Side-chain edits in a nanobody against HicB

The target was HicB: MTYFSYKGYKGTIEPQIETGTLYGKLAFIRDLITYEADTLPKLEAEFKTSVDTYLEDCAELGKTPDTPFKGSLNIRIGEELHRRVAIASCNRSINAFICSAIQEKLDRDSTSDQTSK

The starting nanobody, numbered sequentially along its chain, was: EVQLLESGGGEVQPGGSLRLSCAASGFTFSDAAMSWYRQAPGKQREWVSIISRRGNPFYAESVKGRFTISRDNAKNTLYLQMSSLRAEDTAVYYCARNKVISPGIVFPEYVDYWGQGTLVTVKP

Folding the sequences together gives this model.
């Protein structure tokens, strides 16, 4: 997937077929920042302006700006659980095993209608 | 005075459809980002969908592809078309106006006004 990038934020690029325009939003954050334009160069300009405006609005609210999720975590699982994961992975990536386990847990919890907003 | 009045809730079978409406008054509707939230019994209120003042819709992952948010600025009305309903969609649905400082930027936790809610029950 191709994203705009500016000041650590990534922005999506999406076509609006009904109007013949382009739009997008900041990716991987909870706050909703949207932008639109009729050409790709203008869309990138709107994206950068939207990032700058977002940071100003956060300052006005006294809110810490969201930082995009990077997909990397530092965790400590203890010696015994580490051993069990290594054995269960059986020459496969421990990273892949952990990602699977996280996905299964998240899928299981979403069926209980947990809210995070 | 700002008023948000939801309607269209009711009972429906799994796989069924409902259309919620929210009549808005007391502010310039076309300048506002508008959203739907829901609260199931015993759970915290959760965001469902938002539509920007420009009409760009965004959805929670749990409803994406099944729900459609829309607005009619001439009638000052916000809509939520719900399809493929499941038991877990059972909740009180709230219309909301989000705080807007700059056009196109919306903070989901910063809601200015809430409606009173309309109950949607999806029978098992």
């Amino acid at each position: 997937m191709t994203y705009f990038s500016y000041k650590g934020y990534k922005g999506t690029i999406e076509p609006q077929i009904e109007t013949g325009t382009l739009y997008g939003k900041l990716a991987f954050i909870r706050d909703l920042i949207t932008y639109e334009a009729d050409t790709l160069p203008k869309l990138e300009a709107e994206f950068k302006t939207s990032v700058d405006t977002y940071l100003e609005d956060c300052a006005e609210l006294g809110k810490t700006p969201d930082t995009p999720f990077k997909g990397s975590l530092n965790i400590r699982i203890g010696e015994e659980l580490h051993r069990r994961v290594a054995i269960a992975s059986c020459n496969r990536s421990i990273n892949a095993f952990i990602c699977s386990a996280i996905q299964e847990k998240l899928d299981r919890d979403s069926t209980s209608d947990q809210t995070s907003k | 005075e700002v008023q948000l009045l939801e309607s269209g809730g009711g009972e429906v079978q799994p796989g069924g459809s409902l259309r919620l409406s929210c009549a808005a008054s007391g502010f310039t509707f076309s300048d506002a980002a508008m959203s739907w939230y829901r609260q199931a019994p015993g759970k915290q209120r959760e965001w469902v969908s938002i539509i920007s003042r420009r009409g760009n819709p965004f959805y929670a992952e749990s409803v994406k592809g099944r729900f459609t948010i829309s607005r009619d600025n001439a009638k000052n009305t916000l809509y939520l078309q719900m399809s493929s309903l499941r038991a877990e969609d059972t909740a009180v649905y709230y219309c909301a106006r989000n705080k807007v400082i700059s056009p196109g930027i919306v903070f989901p936790e910063y809601v200015d006004y809430w409606g009173q809610g309309t109950l949607v029950t999806v029978k098992p």

Every structure and outcome below was a computed prediction, and none was measured in a laboratory.

1. In the model, editing the binder's Arg54 to Pro in CDR2 and Ser102 to Phe in CDR3 appeared to leave it far worse at binding than the starting design, which remained the reference. Arg54 had formed a salt bridge with target Glu36, and Ser102 had hydrogen-bonded to target Asp57. The variant could not be placed reliably, and neither edit could be blamed alone.

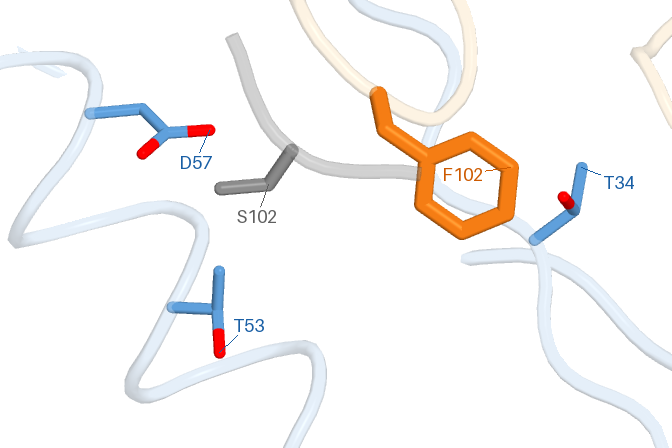
Ser102 to Phe, overlaid on the earlier pose near target Thr34, Thr53 and Asp57, with the old side chain gray, the new one orange and the target blue. In every panel, a dashed line is a polar contact in that particular model; the text counts only contacts that most of the models share.

2. With Ser102 to Glu and Gly104 to Ser in CDR3, the binder was predicted to hold the target less firmly. Ser104 kept the backbone pairing with target Thr34 and added a hydrogen bond. Glu102 lay against target Thr53 and lost serine's bonds to target Asp57, perhaps through charge repulsion, although the edits were not separated.

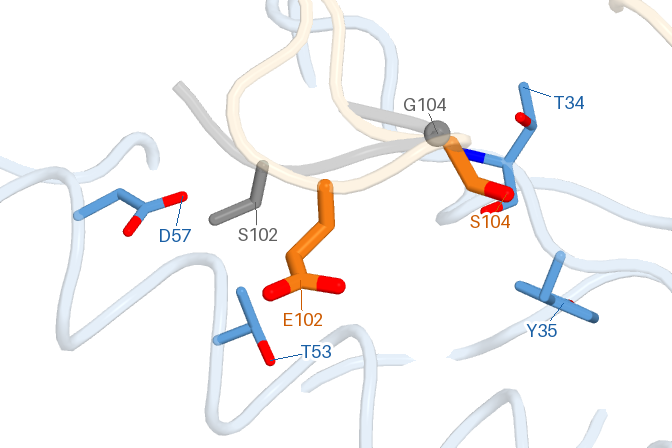
Gly104 to Ser and Ser102 to Glu, with target Thr34, Tyr35, Thr53 and Asp57.

3. Following Phe107 to His and Pro108 to Tyr in CDR3, modelled binding was weaker. Phe107 had nestled among target Asp31, Tyr54, Asp57, Cys58, Leu61 and Lys63, whereas histidine only grazed target Ile33. Tyr108 lost proline's faint contact with target Arg30 and Asp31. The binder shifted, breaking its Gly104 backbone bond to target Thr34.

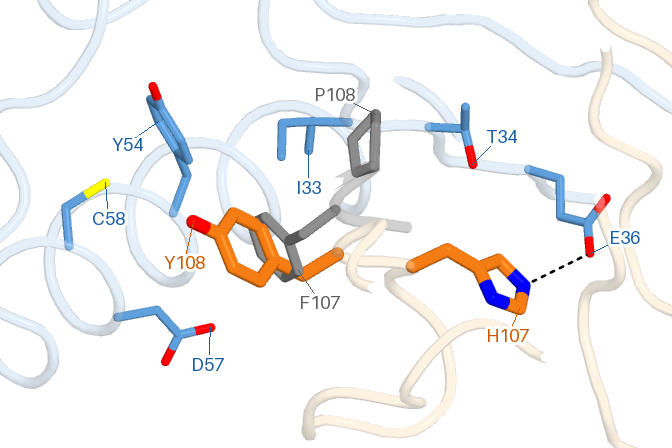
Phe107 to His and Pro108 to Tyr, with the old binder overlaid on the new pose near target Ile33, Tyr54, Asp57 and Cys58.

4. In the model, Ile105 to Gln in CDR3 appeared to make the nanobody a worse binder. Isoleucine had rested against target Ile33, Thr53 and Tyr54, but glutamine reached only Ile33 and the pose moved. A polar amide probably suited this largely nonpolar patch poorly.

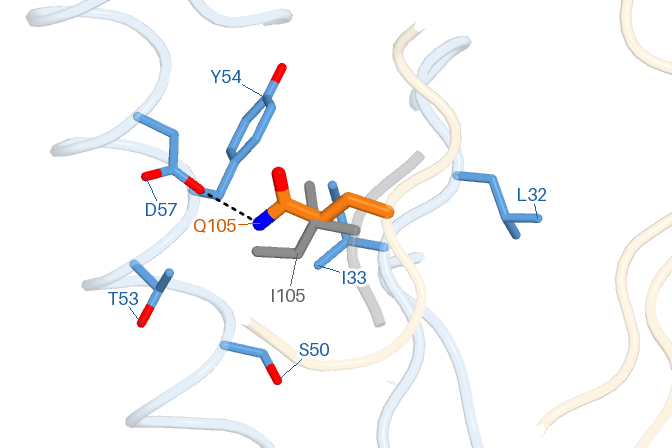
Ile105 to Gln, with target Ile33, Thr53 and Tyr54.

5. With Asn56 to His in CDR2, the binder was predicted to grip the target more firmly. Asparagine had only brushed target Gln16, Tyr23 and Glu36, while histidine settled against Tyr23 and Glu36. The larger, polar ring plausibly fitted this mixed aromatic and acidic strand surface better. This variant became the reference.

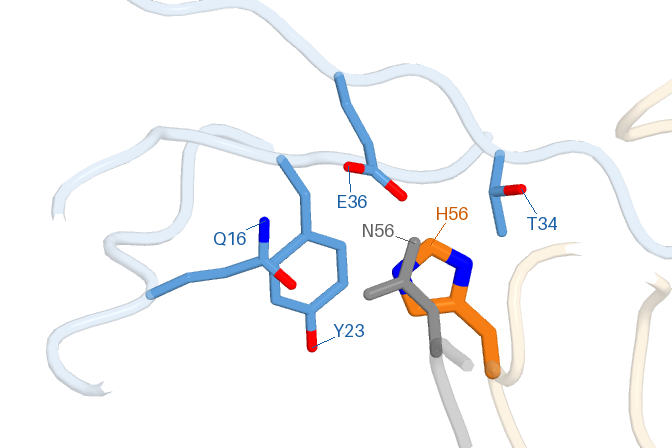
Asn56 to His, with target Gln16, Tyr23, Thr34 and Glu36.

6. Following Arg54 to Asn in CDR2, computed binding was stronger. In the reference carrying His56, Arg54 had scarcely reached target Glu36, whereas asparagine hydrogen-bonded to it. A short, well-placed donor apparently served better than a long, charged one. Asn54 joined His56 in the reference.

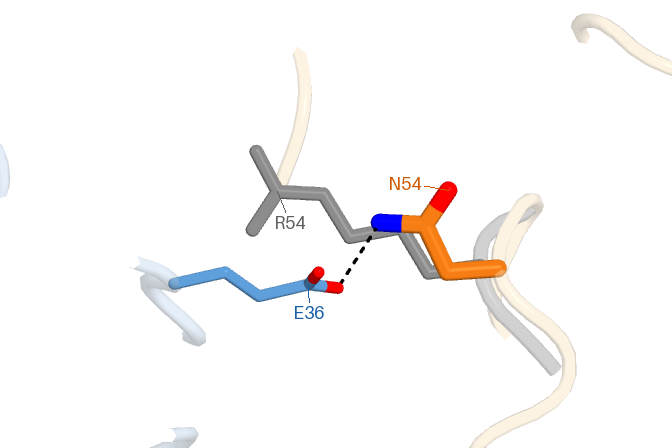
Arg54 to Asn, with the old binder overlaid on the new pose beside target Glu36.

7. In the model, Pro108 to Ala appeared to leave binding far worse. Proline had by now been resting on target Leu32. Alanine instead met target Arg30 and made a backbone hydrogen bond to target Asp31, which lost contact with binder Phe107. These exchanges hardly explained so large a loss; proline may have been holding the loop in shape.

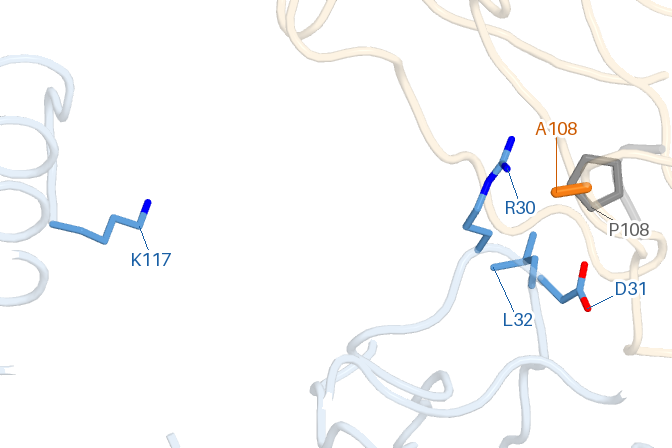
Pro108 to Ala, with target Arg30, Asp31 and Leu32.

8. With Tyr110 to Arg in CDR3, the binder's predicted hold was much weaker. Arginine traded tyrosine's contact with target Leu61 for a salt bridge to target Asp57. The pose shifted, binder Lys99 also left Leu61, and binder Ser102 lost its backbone bond to Asp57. The new charge pair seemingly could not repay that disruption.

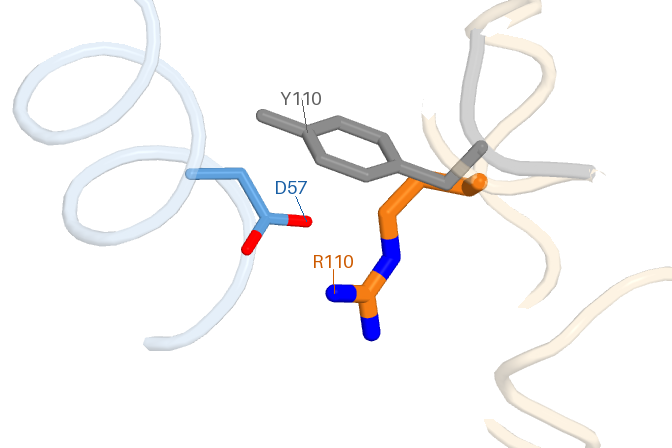
Tyr110 to Arg, with the old binder overlaid on the new pose beside target Asp57.

9. Following Ile105 to Val, the nanobody was expected to bind about as strongly as before, and the reference was unchanged. Valine kept target Ile33 and Tyr54 but no longer reached target Thr53. Set beside the glutamine of step 4, this suggested that nonpolar character mattered more than reach.

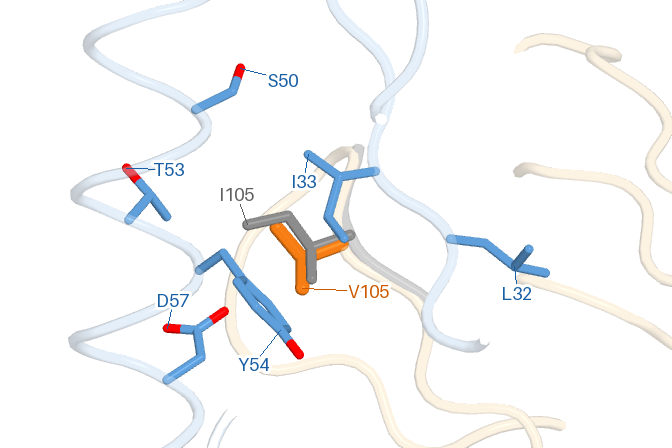
Ile105 to Val, with target Ile33, Thr53 and Tyr54.

10. In the model, Phe107 to Ile appeared to make binding far worse. The ring had spanned target Asp31 and the helix bearing target Tyr54, Cys58 and Leu61, and without it no dependable pose emerged. Hydrophobicity alone seemed insufficient here.

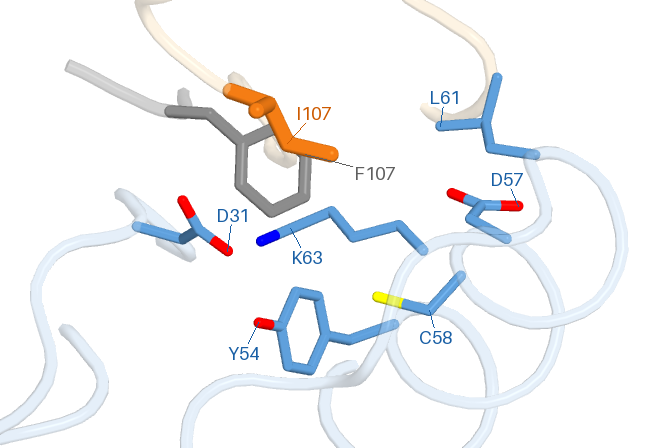
Phe107 to Ile, with target Asp31, Tyr54, Cys58 and Leu61.

11. With Phe58 to Tyr in CDR2 and Phe107 to Gly, the binder was predicted to hold far less firmly. Phe58 had covered target Lys25, Leu32 and Thr34, but the variant's placement was too uncertain to assign contacts. Given step 10, losing the Phe107 ring could have sufficed, so the effect of Tyr58 stayed unknown.

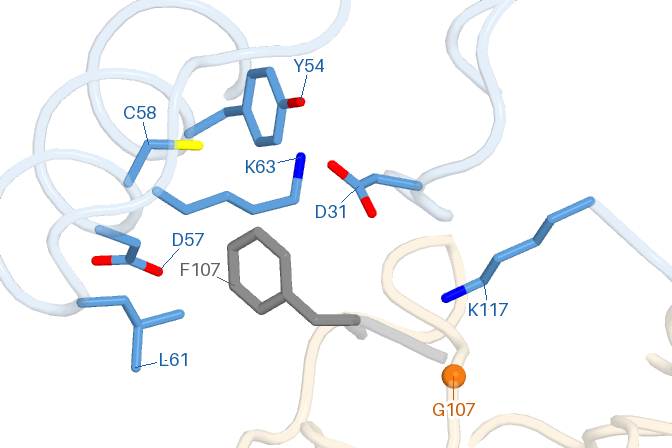
Phe107 to Gly, overlaid on the earlier pose near target Asp31, Tyr54, Cys58 and Leu61.

12. Following Gly55 to Ala in CDR2, modelled binding stayed about the same. Neither residue made lasting contact with the target, so the added methyl presumably had little to gain or disturb. The reference kept glycine.

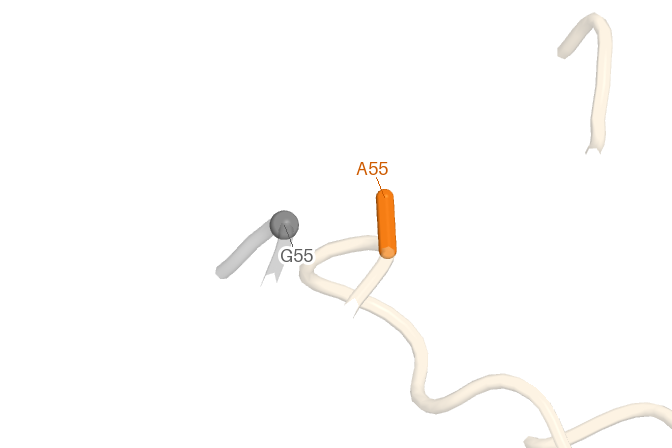
Gly55 to Ala, with no target residue near enough to draw.

13. In the model, Gly104 to Met and Tyr110 to Trp appeared to leave a far poorer binder. Met104 kept the backbone bond to target Thr34 and also leaned on that residue. Trp110 left target Leu61 for target Thr53 and Asp57, hydrogen-bonding to the latter. The pose moved and binder Ile50 lost target Leu32, possibly because of the added bulk at either position.

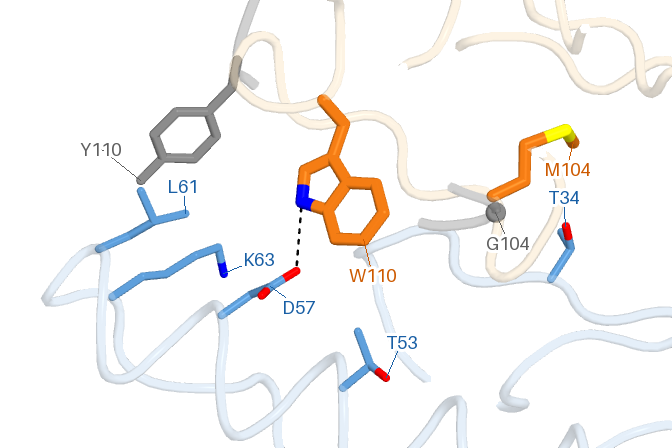
Gly104 to Met and Tyr110 to Trp, with target Thr34, Thr53, Asp57 and Leu61.

14. With Phe107 to Arg, the computed hold on the target was far weaker, and no trustworthy pose was found. Although target Asp31 and Asp57 bordered the site, a positive charge apparently could not replace a flat ring against target Tyr54, Cys58 and Leu61.

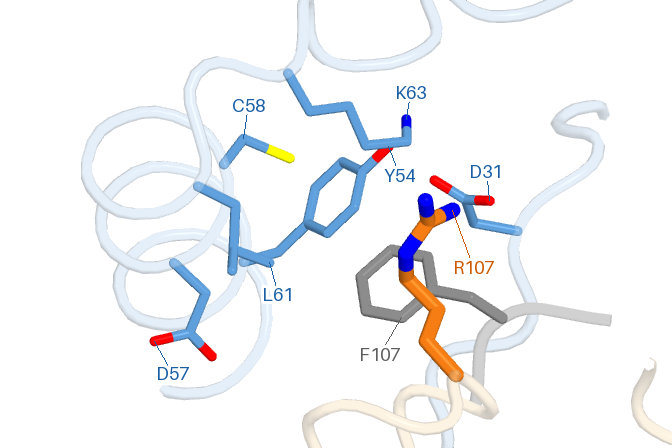
Phe107 to Arg, with target Asp31, Tyr54, Asp57 and Leu61.

15. Following Phe58 to Leu and Ser102 to Tyr, predicted binding was much weaker. Leu58 kept target Leu32 but exchanged target Lys25 and Thr34 for Arg30. Tyr102 lay against target Asp57 and Leu61, hydrogen-bonding to target Glu60 in place of Asp57. The pose shifted and binder Ile101 lost both acidic residues. Each edit's share remained unresolved.

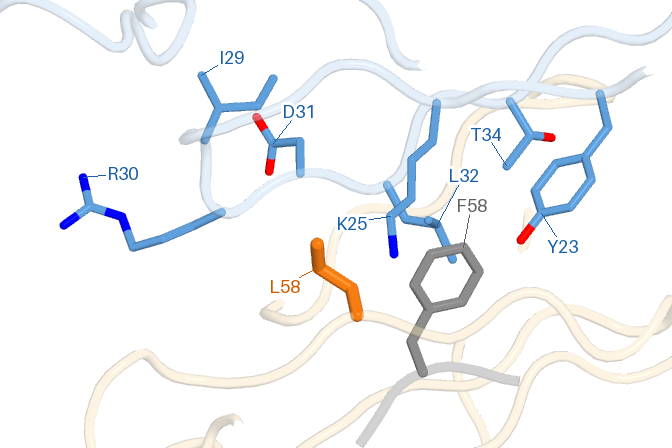
Phe58 to Leu, with target Lys25, Arg30, Leu32 and Thr34.

16. In the model, Phe58 to His appeared to leave binding worse. Histidine retained target Leu32 but lost target Lys25 and Thr34, and binder Ser102 lost its backbone bond to target Asp57. The smaller, more polar ring probably covered this surface less well.

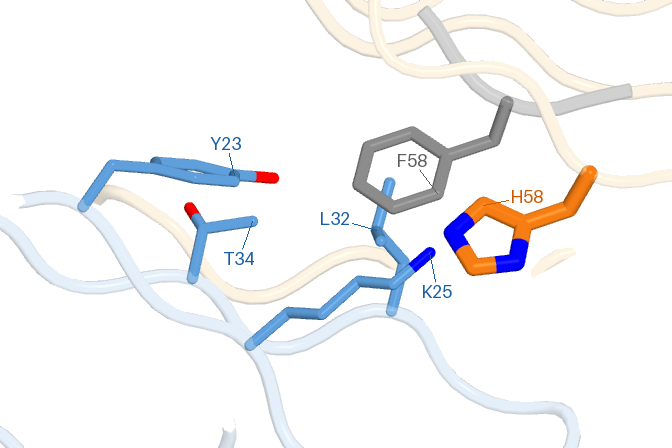
Phe58 to His, with target Tyr23, Lys25, Leu32 and Thr34.

17. With Ile105 to Val and Tyr110 to Arg, the binder was expected to hold far less firmly. In a shifted pose, Val105 met target Ile33 and Ser50, and Arg110 stayed on target Leu61, while binder Lys99 lost that leucine. Steps 8 and 9 pointed to arginine as the likely cause.

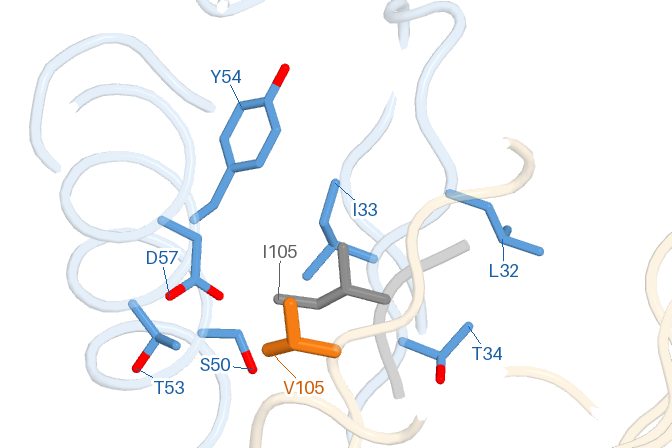
Ile105 to Val, with target Ile33, Ser50, Thr53 and Tyr54.

18. Following Ser52 to Thr in CDR2 and Ile105 to Val, predicted binding was stronger, and both edits entered the reference. Val105 touched target Ile33 and Tyr54, as in step 9, where it had made little difference alone. That implicated Thr52 or the combination, yet neither serine nor threonine contacted the target steadily. Binder framework residue Arg86 gained hydrogen bonds to the backbone of target Arg108 and Thr111, but the contacts did not explain how the edits brought this about.

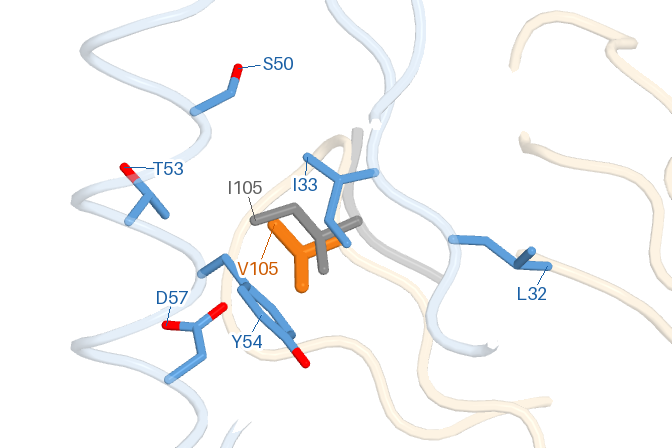
Ile105 to Val, with target Leu32, Ile33, Thr53 and Tyr54.

The best design carried Ser52 to Thr, Arg54 to Asn, Asn56 to His and Ile105 to Val. It was predicted to bind far better than the start, through a confidently modelled interface.

Its sequence was: EVQLLESGGGEVQPGGSLRLSCAASGFTFSDAAMSWYRQAPGKQREWVSIITRNGHPFYAESVKGRFTISRDNAKNTLYLQMSSLRAEDTAVYYCARNKVISPGVVFPEYVDYWGQGTLVTVKP

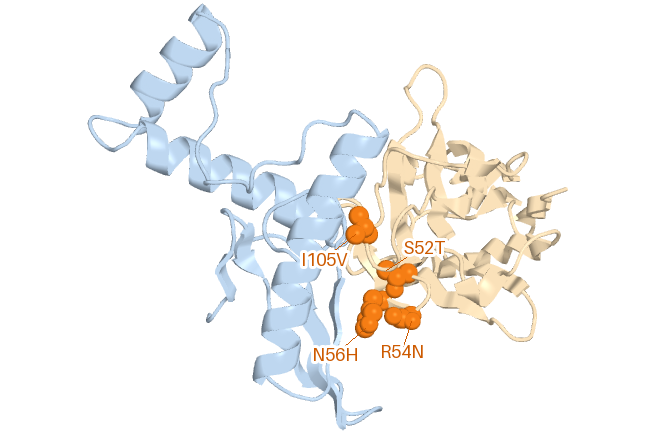
The final complex, with the target pale blue, the binder pale orange and the side chains that differ from the start as orange spheres.

The predictions favored a CDR3 that paired its backbone, at Gly104 and Val106, with target Thr34 and Leu32 while covering the neighboring target helix. On the binder, this called for phenylalanine at 107, a branched nonpolar residue at 105, proline at 108 and tyrosine at 110, which joined Lys99 and Ile101 around target Leu61. Binder Ser102 supplied hydrogen bonds to target Asp57. Small residues seemed preferable at binder positions 102 and 104, although neither was edited alone.

In CDR2, the predictions favored Ile50 and Phe58 over target Leu32, and His56 against target Tyr23, where it ultimately hydrogen-bonded to target Gln16 and Glu36. They also favored binder Asn54 and, alongside Val105, Thr52, though neither Asn54 nor Thr52 was among the final contacts. They disfavored removing the binder's Phe107 or Pro108 ring, putting polar glutamine at 105 or histidine at 58, and replacing the aromatic residues at 107 or 110 with arginine, even with target acids close by.